# A nanobody against the helix and strand of a crab SH2 protein

A surface that mixes hydrophobic side chains, carboxylates and exposed backbone poses an awkward chemical problem. A binder has to cover the nonpolar parts without leaving the polar groups beside them stripped of water and short of partners. Here that surface belongs to an SH2 domain-containing protein from the swimming crabs of the Portuninae, and the sequence may represent just one domain of it.

Target sequence: MSGEDGMFLIRPSTKSGDPLTLVLNLEKHLYNINIRQRPDSLFALGKEKAQEKAFSSLDELVITYTTEPIKLENGKMAFLKHSPSKTRLQ

Starting nanobody: QVQLVESGGGLVQAGGSLRLSCAASGSTSSIRVMGWYRQAPGKQRELVAAITRGGVTTYADSVKGRFTISRGNAKNTVYLQMNSLSVEDTAVYYCAAIPMTIEGGSIIRLYYSYWGQGTQVTVSS

The predicted pose of the binder on its target:
Amino acid sequence: MSGEDGMFLIRPSTKSGDPLTLVLNLEKHLYNINIRQRPDSLFALGKEKAQEKAFSSLDELVITYTTEPIKLENGKMAFLKHSPSKTRLQ
Amino acid sequence: QVQLVESGGGLVQAGGSLRLSCAASGSTSSIRVMGWYRQAPGKQRELVAAITRGGVTTYADSVKGRFTISRGNAKNTVYLQMNSLSVEDTAVYYCAAIPMTIEGGSIIRLYYSYWGQGTQVTVSS
Repeated sequence: MSGEDGMFLIRPSTKSGDPLTLVLNLEKHLYNINIRQRPDSLFALGKEKAQEKAFSSLDELVITYTTEPIKLENGKMAFLKHSPSKTRLQ
Repeated sequence: QVQLVESGGGLVQAGGSLRLSCAASGSTSSIRVMGWYRQAPGKQRELVAAITRGGVTTYADSVKGRFTISRGNAKNTVYLQMNSLSVEDTAVYYCAAIPMTIEGGSIIRLYYSYWGQGTQVTVSS
């Protein structure tokens, strides 16, 4: 999982309330960011905000954040990166 | 599996336009995202534009307002309309596709599992 900045995966959340968690590597640290499903069924990343970006699918959420930054709570900025291929070890 | 075939590359004068096409064939029902990458000599491969099955698009900052990604009628073909081309756009352009993969315990990983052969775009001054 960890390695290159921007590498990520999505897993079920271990806490109640939010269905999914984005796990993101940046500068050798893993960040867990909630993916919320709003009452209108759209997905949104992180804490609730006025006029937040909302997405009809996880695909849309992910491709958007490959070209728009995710602002982490510590002020750092990250971009998601897709792996160019599956890991050979699996 | 899936095969991706690009077309539409070539030589064009600065300020000109080209339209690239990418057709996917084979087991295409699993494809969730299609997109274009480019690689100039001596540079890393970079995302240019991508589009979801639902039609949501994203663009690299360097091409916003000049390039447009769109889908064909069959939804397994994507186009890249490239306007106002400059020498910095010279590169091999690759079509790529991502199937969404769900792995153990509902973990979701996204890979560019399929790549085209590339098509050369050369912009002359």

Every structure and binding outcome described here is a computational prediction, not a measurement. Residues are numbered sequentially along each chain, without an antibody numbering scheme. Each mutant is made from the running best and compared with it, and all changes are in the nanobody.

## The CDR1 and CDR2 side of the binder

V56R and T58L, both in CDR2, together score below the starting design. One change replaces a small branched side chain with a long cation, and the other gives up a hydroxyl for more hydrocarbon. Neither the start nor the mutant is placed reliably on the target, so contacts cannot explain the result.

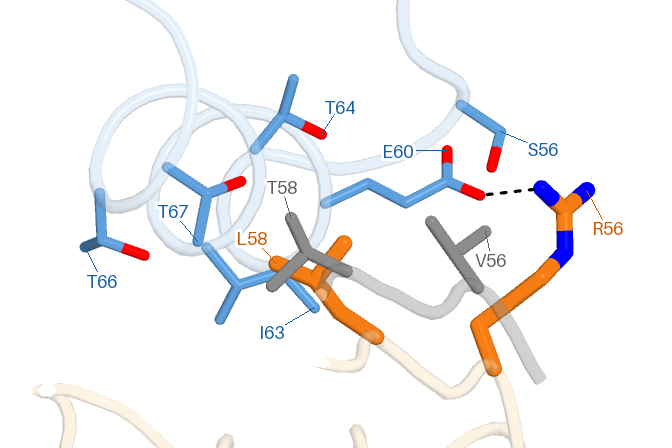
T58L and V56R with target Glu60, Ile63, Thr64 and Thr67, showing old side chains in gray, new ones in orange and target residues in blue. The close-ups each come from a single predicted structure, whose polar contacts are dashed; only those that persist from model to model count as bonds in the text.

R32H in CDR1 gives a predicted loss. Histidine is shorter than arginine and mostly neutral, so reach or charge may matter, although the binding mode is too uncertain to tell.

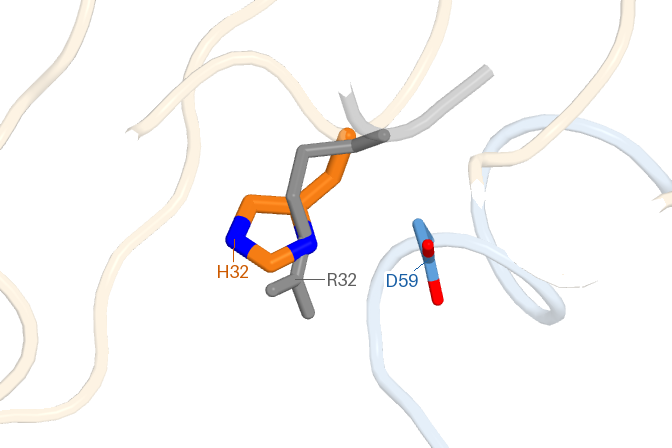
R32H shown with target Asp59.

Combining S29F in CDR1, V56S and T58V in CDR2, and T101V in CDR3 decreases predicted affinity. Three hydroxyl-bearing residues become hydrophobic while position 56 goes the other way. With no dependable complex, I cannot assign the loss to any one of them.

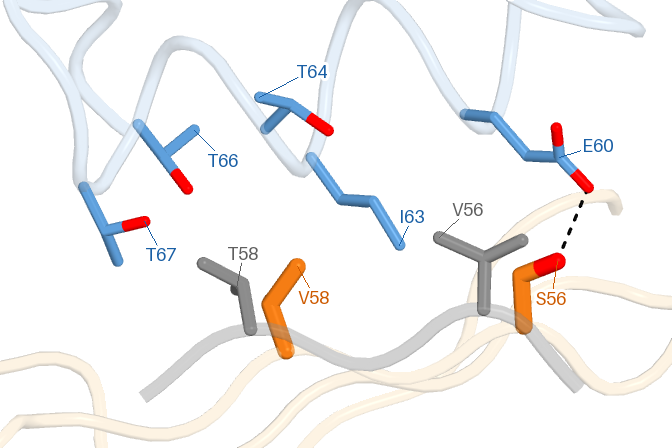
T58V and V56S with target Glu60, Ile63, Thr64, Thr66 and Thr67.

The A50E mutant ranks worse than the start. A methyl group at the beginning of CDR2 becomes a larger, charged side chain, which would be costly to bury, but the model offers no trustworthy geometry to check that idea against.

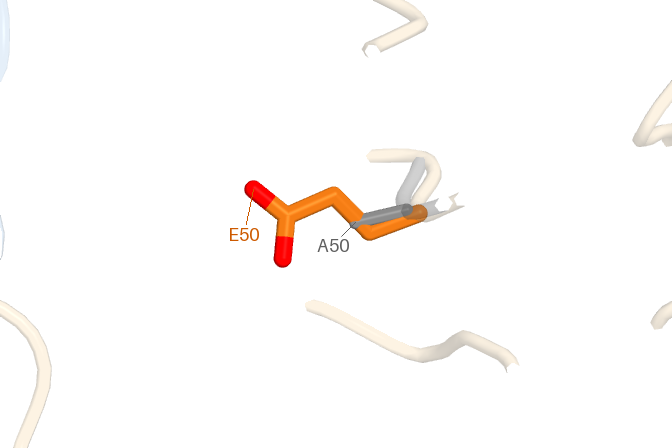
A50E, with the old binder overlaid on the new pose and no target residue near enough to draw.

R32N is expected to reduce affinity. Asparagine can still form hydrogen bonds but, like histidine, lacks the length and steady positive charge of arginine. That shared shortfall is suggestive, though the nanobody's placement remains unresolved.

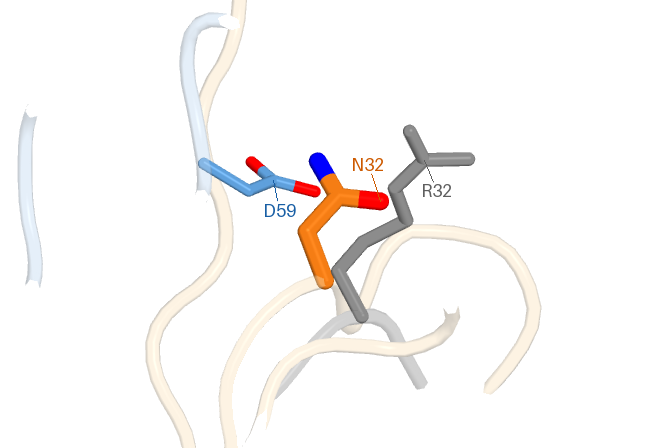
R32N shown with target Asp59.

T58S scores below the starting design. Serine keeps the hydroxyl and drops only a methyl group, so the branched shape of threonine may be useful in CDR2. There are no reliable contacts to confirm this.

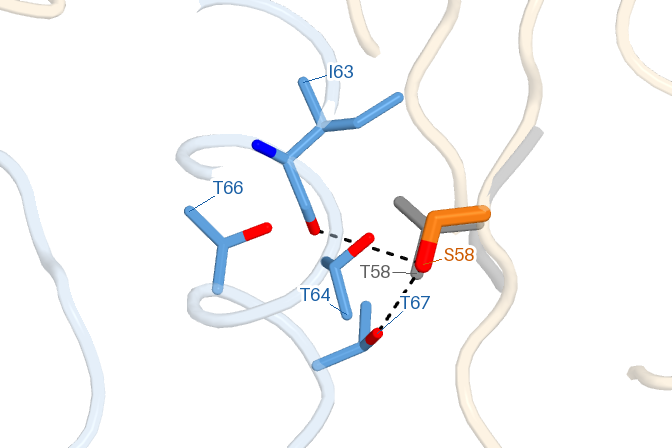
T58S with target Ile63, Thr64, Thr66 and Thr67.

With T52Y, predicted affinity falls. A large phenolic ring may be hard to accommodate in place of this compact CDR2 residue, but the docking is again uncertain. The starting design remains the running best.

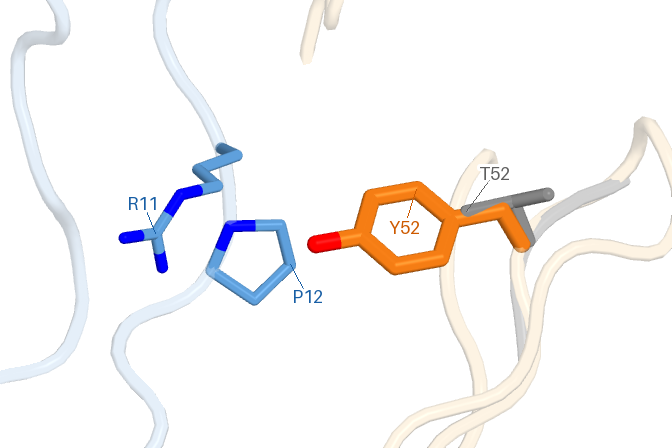
T52Y with target Arg11 and Pro12, the old binder overlaid on the new pose.

## Between the strand and the helix

V33I in CDR1, together with I107G, R109Y and Y111F in CDR3, gives a large predicted gain. The nanobody now has a well-defined position on the target. Its Ile33 rests against Asp59 and Ile63 of the target helix. Binder Tyr109 forms a main-chain hydrogen bond with Ile10 in the target strand and lies against Ile10 and Leu20, while binder Phe111 spans strand and helix by touching Phe8, Ile10 and Val62. Gly107 only grazes target residues 10 to 12.

An aromatic ring suits that hydrophobic cluster, and glycine may let the loop approach the strand, but this mutant cannot separate the contributions. All four changes go into the new running best.

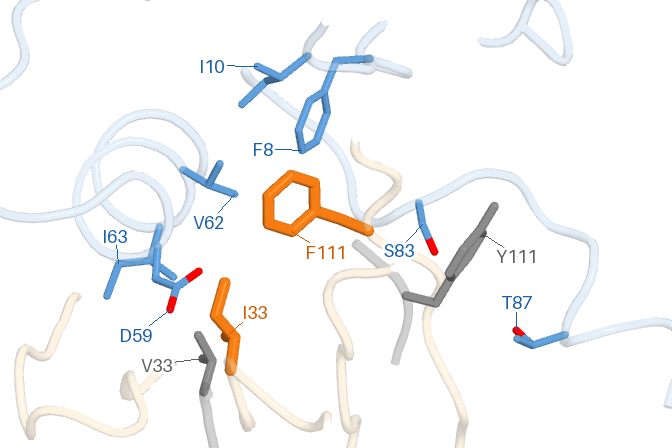
Y111F and V33I with target Phe8, Ile10, Asp59, Val62 and Ile63.

Y59N in CDR2 with M100G in CDR3 ranks worse. Neither position has much direct contact: binder residue 59 skims target Thr67 before and after, and the marginal touch of Met100 on target Asp59 disappears. Elsewhere, however, framework Leu47 leaves target Thr66 and Thr67, and binder Ile108 leaves target Leu9. The larger original side chains may therefore support the shape of the binding surface.

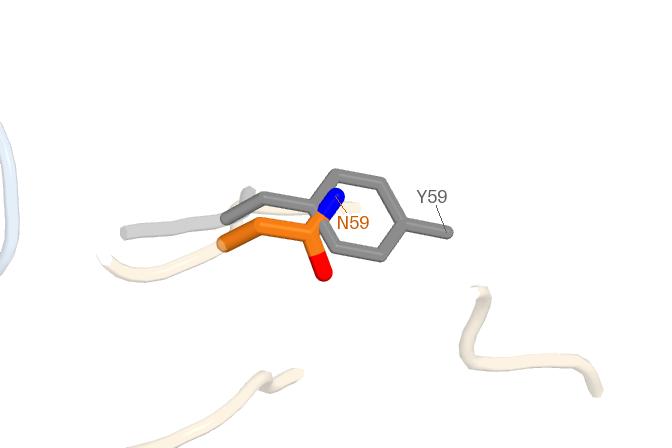
Y59N, with no target residue near enough to draw.

The CDR2 pair V56S and T58N produces a large predicted loss. Val56 in the running best lies against target Glu60, and Thr58 contacts target Ile63 and Thr67 while hydrogen-bonding to the latter. The replacements keep those contacts and add hydrogen bonds, from Ser56 to Glu60 and from Asn58 to the backbone of Ile63, so the contacts alone do not explain the drop. Perhaps the new bonds fail to repay the cost of dehydrating polar groups, or the β-branched originals hold the loop better.

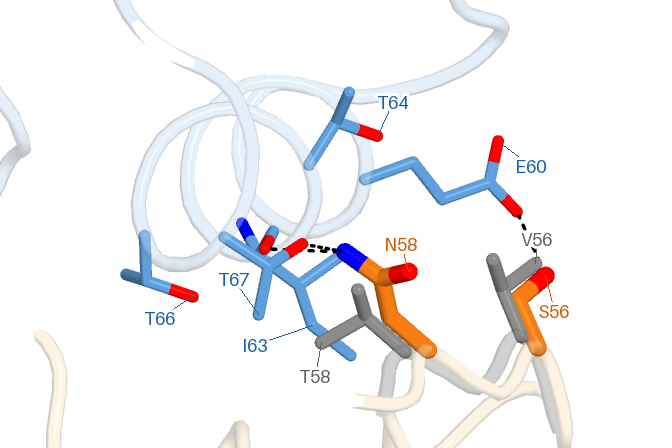
T58N and V56S with target Glu60, Ile63, Thr64, Thr66 and Thr67.

Y109R and L110V in CDR3 increase predicted affinity, and both are carried forward. Arg109, the starting residue at this position, keeps the main-chain hydrogen bond and packing with target Ile10 but lacks the tyrosine's contact with Leu20. Val110 brushes target Leu9, as leucine does, and also Ser83. Farther away, binder Glu103 gains a salt bridge to target Lys86, and Phe111 loses contact with Ile10. The benefit may come from a small resettling of the loop, and a ring at 109 is evidently not required for pairing with the strand.

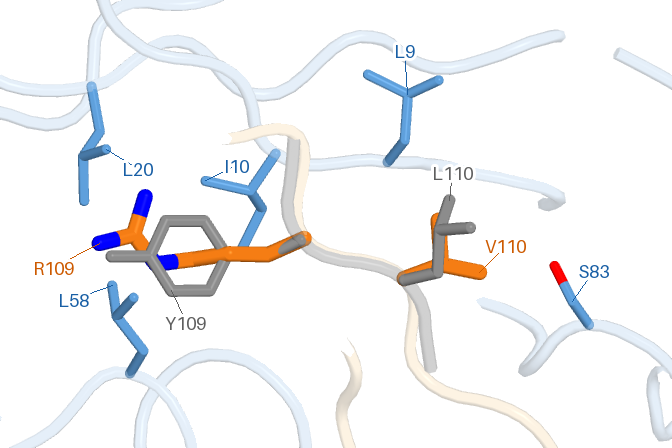
Y109R and L110V with target Leu9, Ile10, Leu20, Leu58 and Ser83.

## Along the helix face

A mutant carrying R32H, T58G, S106M and Y114W scores far below the running best. Before the changes, Arg32 forms a salt bridge with target Asp59, Thr58 engages Ile63 and Thr67, and in CDR3 Ser106 lightly touches target Pro12 while Tyr114 leans on Ser85. Afterwards the nanobody has no reliable placement. Weakening both ends of the helix contact is a plausible cause, since R32H and T58S each score lower on their own, but the CDR3 changes may contribute too.

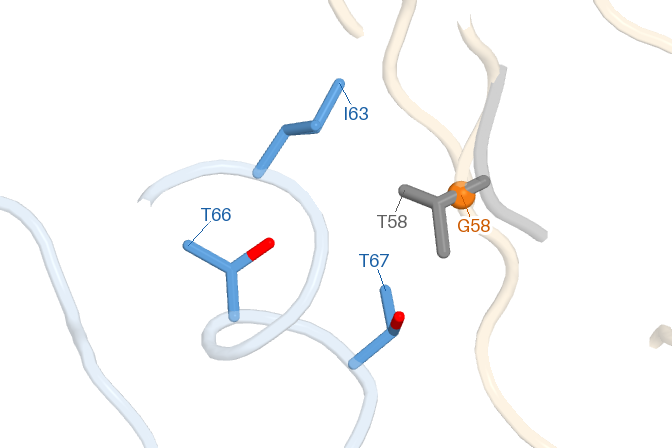
T58G with target Ile63, Thr66 and Thr67.

I33V, which restores the starting residue in CDR1, is expected to reduce affinity. Either side chain reaches target Ile63, and the mutant even gains a contact between binder Thr52 and target Glu60. I would infer that the extra carbon of isoleucine fills the space beside the helix more closely. Because this change is made alone, it supports keeping Ile33 on its own merits.

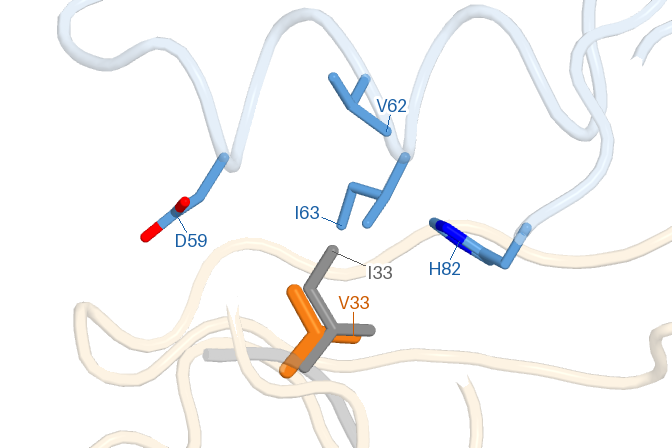
I33V with target Asp59, Val62, Ile63 and His82.

When R32A, V56S, T58N and Y112M are combined, predicted affinity decreases sharply. The complex becomes too uncertain to read. Alanine cannot replace the salt bridge from Arg32 to target Asp59, and methionine removes the CDR3 ring that lies along target Ser83, Ser85 and Lys86. The CDR2 pair, facing Glu60, Ile63 and Thr67, already gives a large predicted loss without the others, so this says little about position 112 itself.

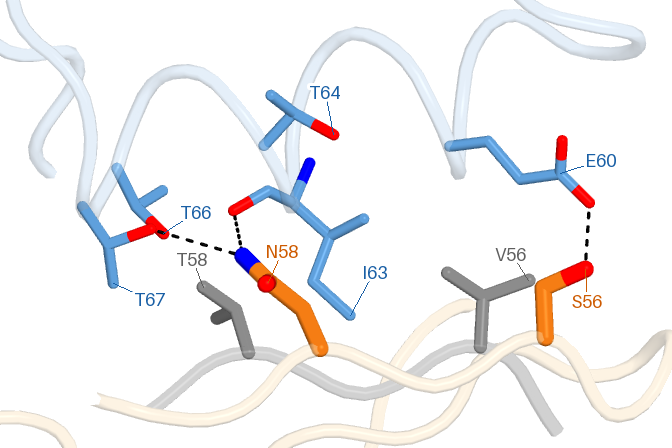
T58N and V56S shown with target Glu60, Ile63 and Thr67.

## CDR3 and the target's C-terminal loop

V56R, G107L, R109I and Y112R together rank worse than the running best. Arg56 adds a salt bridge to target Glu60 and a contact with Phe55. Leu107 stays as peripheral as glycine, and Ile109 preserves the backbone pairing with target Ile10. Binder Thr52 also gains contact with Glu60, and Phe111 with Leu58 and Asp59.

The losses cluster at the target's C-terminal loop. Arg112 only just reaches Ser83, where tyrosine covers Ser83, Ser85 and Lys86; Phe111 loses its main-chain hydrogen bond to Ser83; and Glu103 parts from Lys86. More contact with the helix seems not to compensate for a looser hold on this loop.

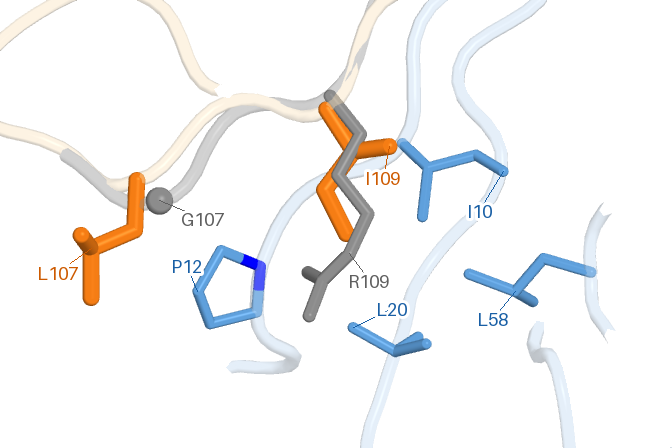
R109I and G107L with target Ile10, Pro12, Leu20 and Leu58.

The set V56Y, E103D, V110F and Y112W leaves predicted affinity essentially unchanged, and the running best stays. Tyr56 keeps the contact with target Glu60, extends to Ile63 and hydrogen-bonds to Thr64, while Phe110 settles against Leu9. In exchange, the shorter Asp103 has no salt bridge to target Lys86, Trp112 retains only Ser83, and binder Tyr114 comes away from Ser85. Gains at the helix and strand may be cancelling losses at the loop.

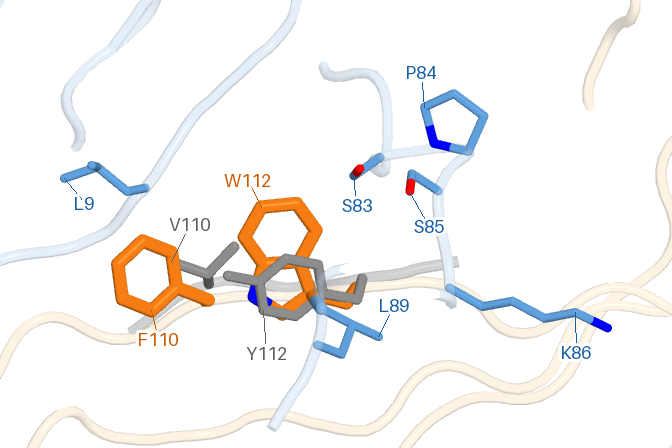
Y112W and V110F with target Leu9, Ser83, Pro84, Ser85 and Lys86.

R32N with S113H brings a predicted loss. Asn32 still touches target Asp59, but offers a neutral hydrogen bond in place of a salt bridge. In CDR3, Ser113 pairs its backbone with target Ser83 and Ser85 and also bonds through its side chain to the Ser83 backbone; His113 gives this up and rests on His82. The Glu103 salt bridge and the Tyr114 contact with Ser85 vanish as well. Either change could be responsible, and the bulk of histidine may keep the two main chains apart.

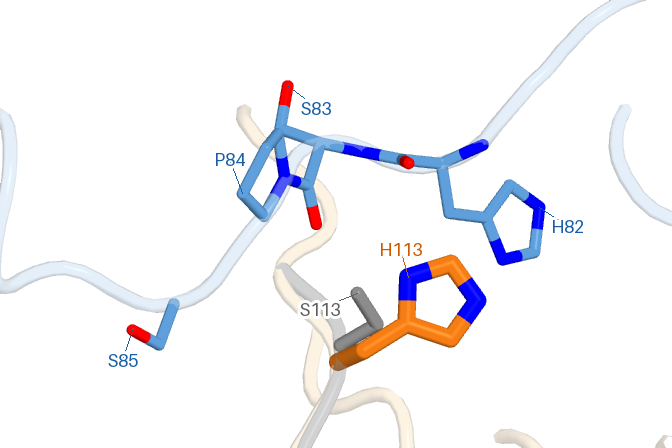
S113H with target His82, Ser83, Pro84 and Ser85.

F111Y is expected to enhance affinity and becomes the running best. The ring stays against target Phe8 and Val62, and the main-chain hydrogen bond to Ser83 survives. The added hydroxyl bonds to target Asp59, which probably explains the gain, since tyrosine can cover the hydrophobic patch and satisfy the carboxylate at its rim. This restores the starting residue, suggesting that the earlier gain in the mutant containing Y111F comes from its other changes.

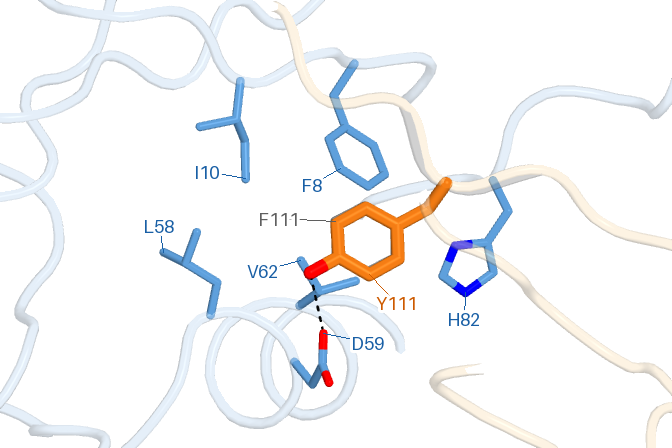
F111Y with target Phe8, Ile10, Leu58, Asp59, Val62 and His82.

## The interface as a whole

The F111Y mutant is the best design of the series and ranks far above the start. With positions 109 and 111 back at their original residues, it differs from the start only by V33I, I107G and L110V.

Final nanobody: QVQLVESGGGLVQAGGSLRLSCAASGSTSSIRIMGWYRQAPGKQRELVAAITRGGVTTYADSVKGRFTISRGNAKNTVYLQMNSLSVEDTAVYYCAAIPMTIEGGSGIRVYYSYWGQGTQVTVSS

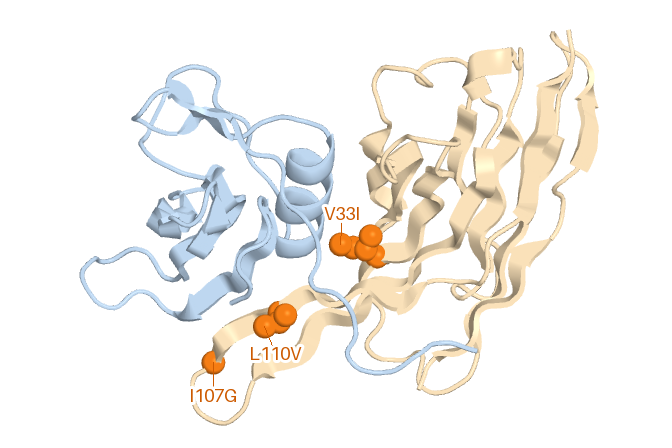
The whole final complex, with the target in pale blue, the binder in pale orange and side chains that differ from the start as orange spheres.

Along the target helix, the predictions favor a long cation, Arg32, opposite Asp59, and isoleucine over valine at binder position 33 against Ile63. Compact, β-branched Thr52, Val56 and Thr58 cover the stretch from Asp59 to Thr67, helped by framework Leu47 at the far end. Position 56 may have room for tyrosine, though that appears only alongside other changes.

In CDR3, they favor tyrosine at 111, with its ring on target Phe8 and Val62 and its hydroxyl on Asp59. Much of the rest is backbone recognition: binder residue 109 pairs with target Ile10 whether it is arginine, tyrosine or isoleucine, and Tyr111 and the small Ser113 pair with the loop at Ser83 and Ser85. Binder Ile98, Ile108, Tyr112 and Tyr114 supply the surrounding packing. Gly107 and Val110 belong to the preferred combination, although neither is tested alone.

The predictions argue against shortening and neutralizing Arg32, replacing Thr58, putting glutamate at 50 or tyrosine at 52, and trimming binder Tyr59 and Met100 together. They also give no advantage to any mutant that loosens the backbone pairing with the target's C-terminal loop. An added hydrogen bond or salt bridge does not by itself ensure a predicted gain, and looks most useful when the packing and main-chain contacts around it stay intact.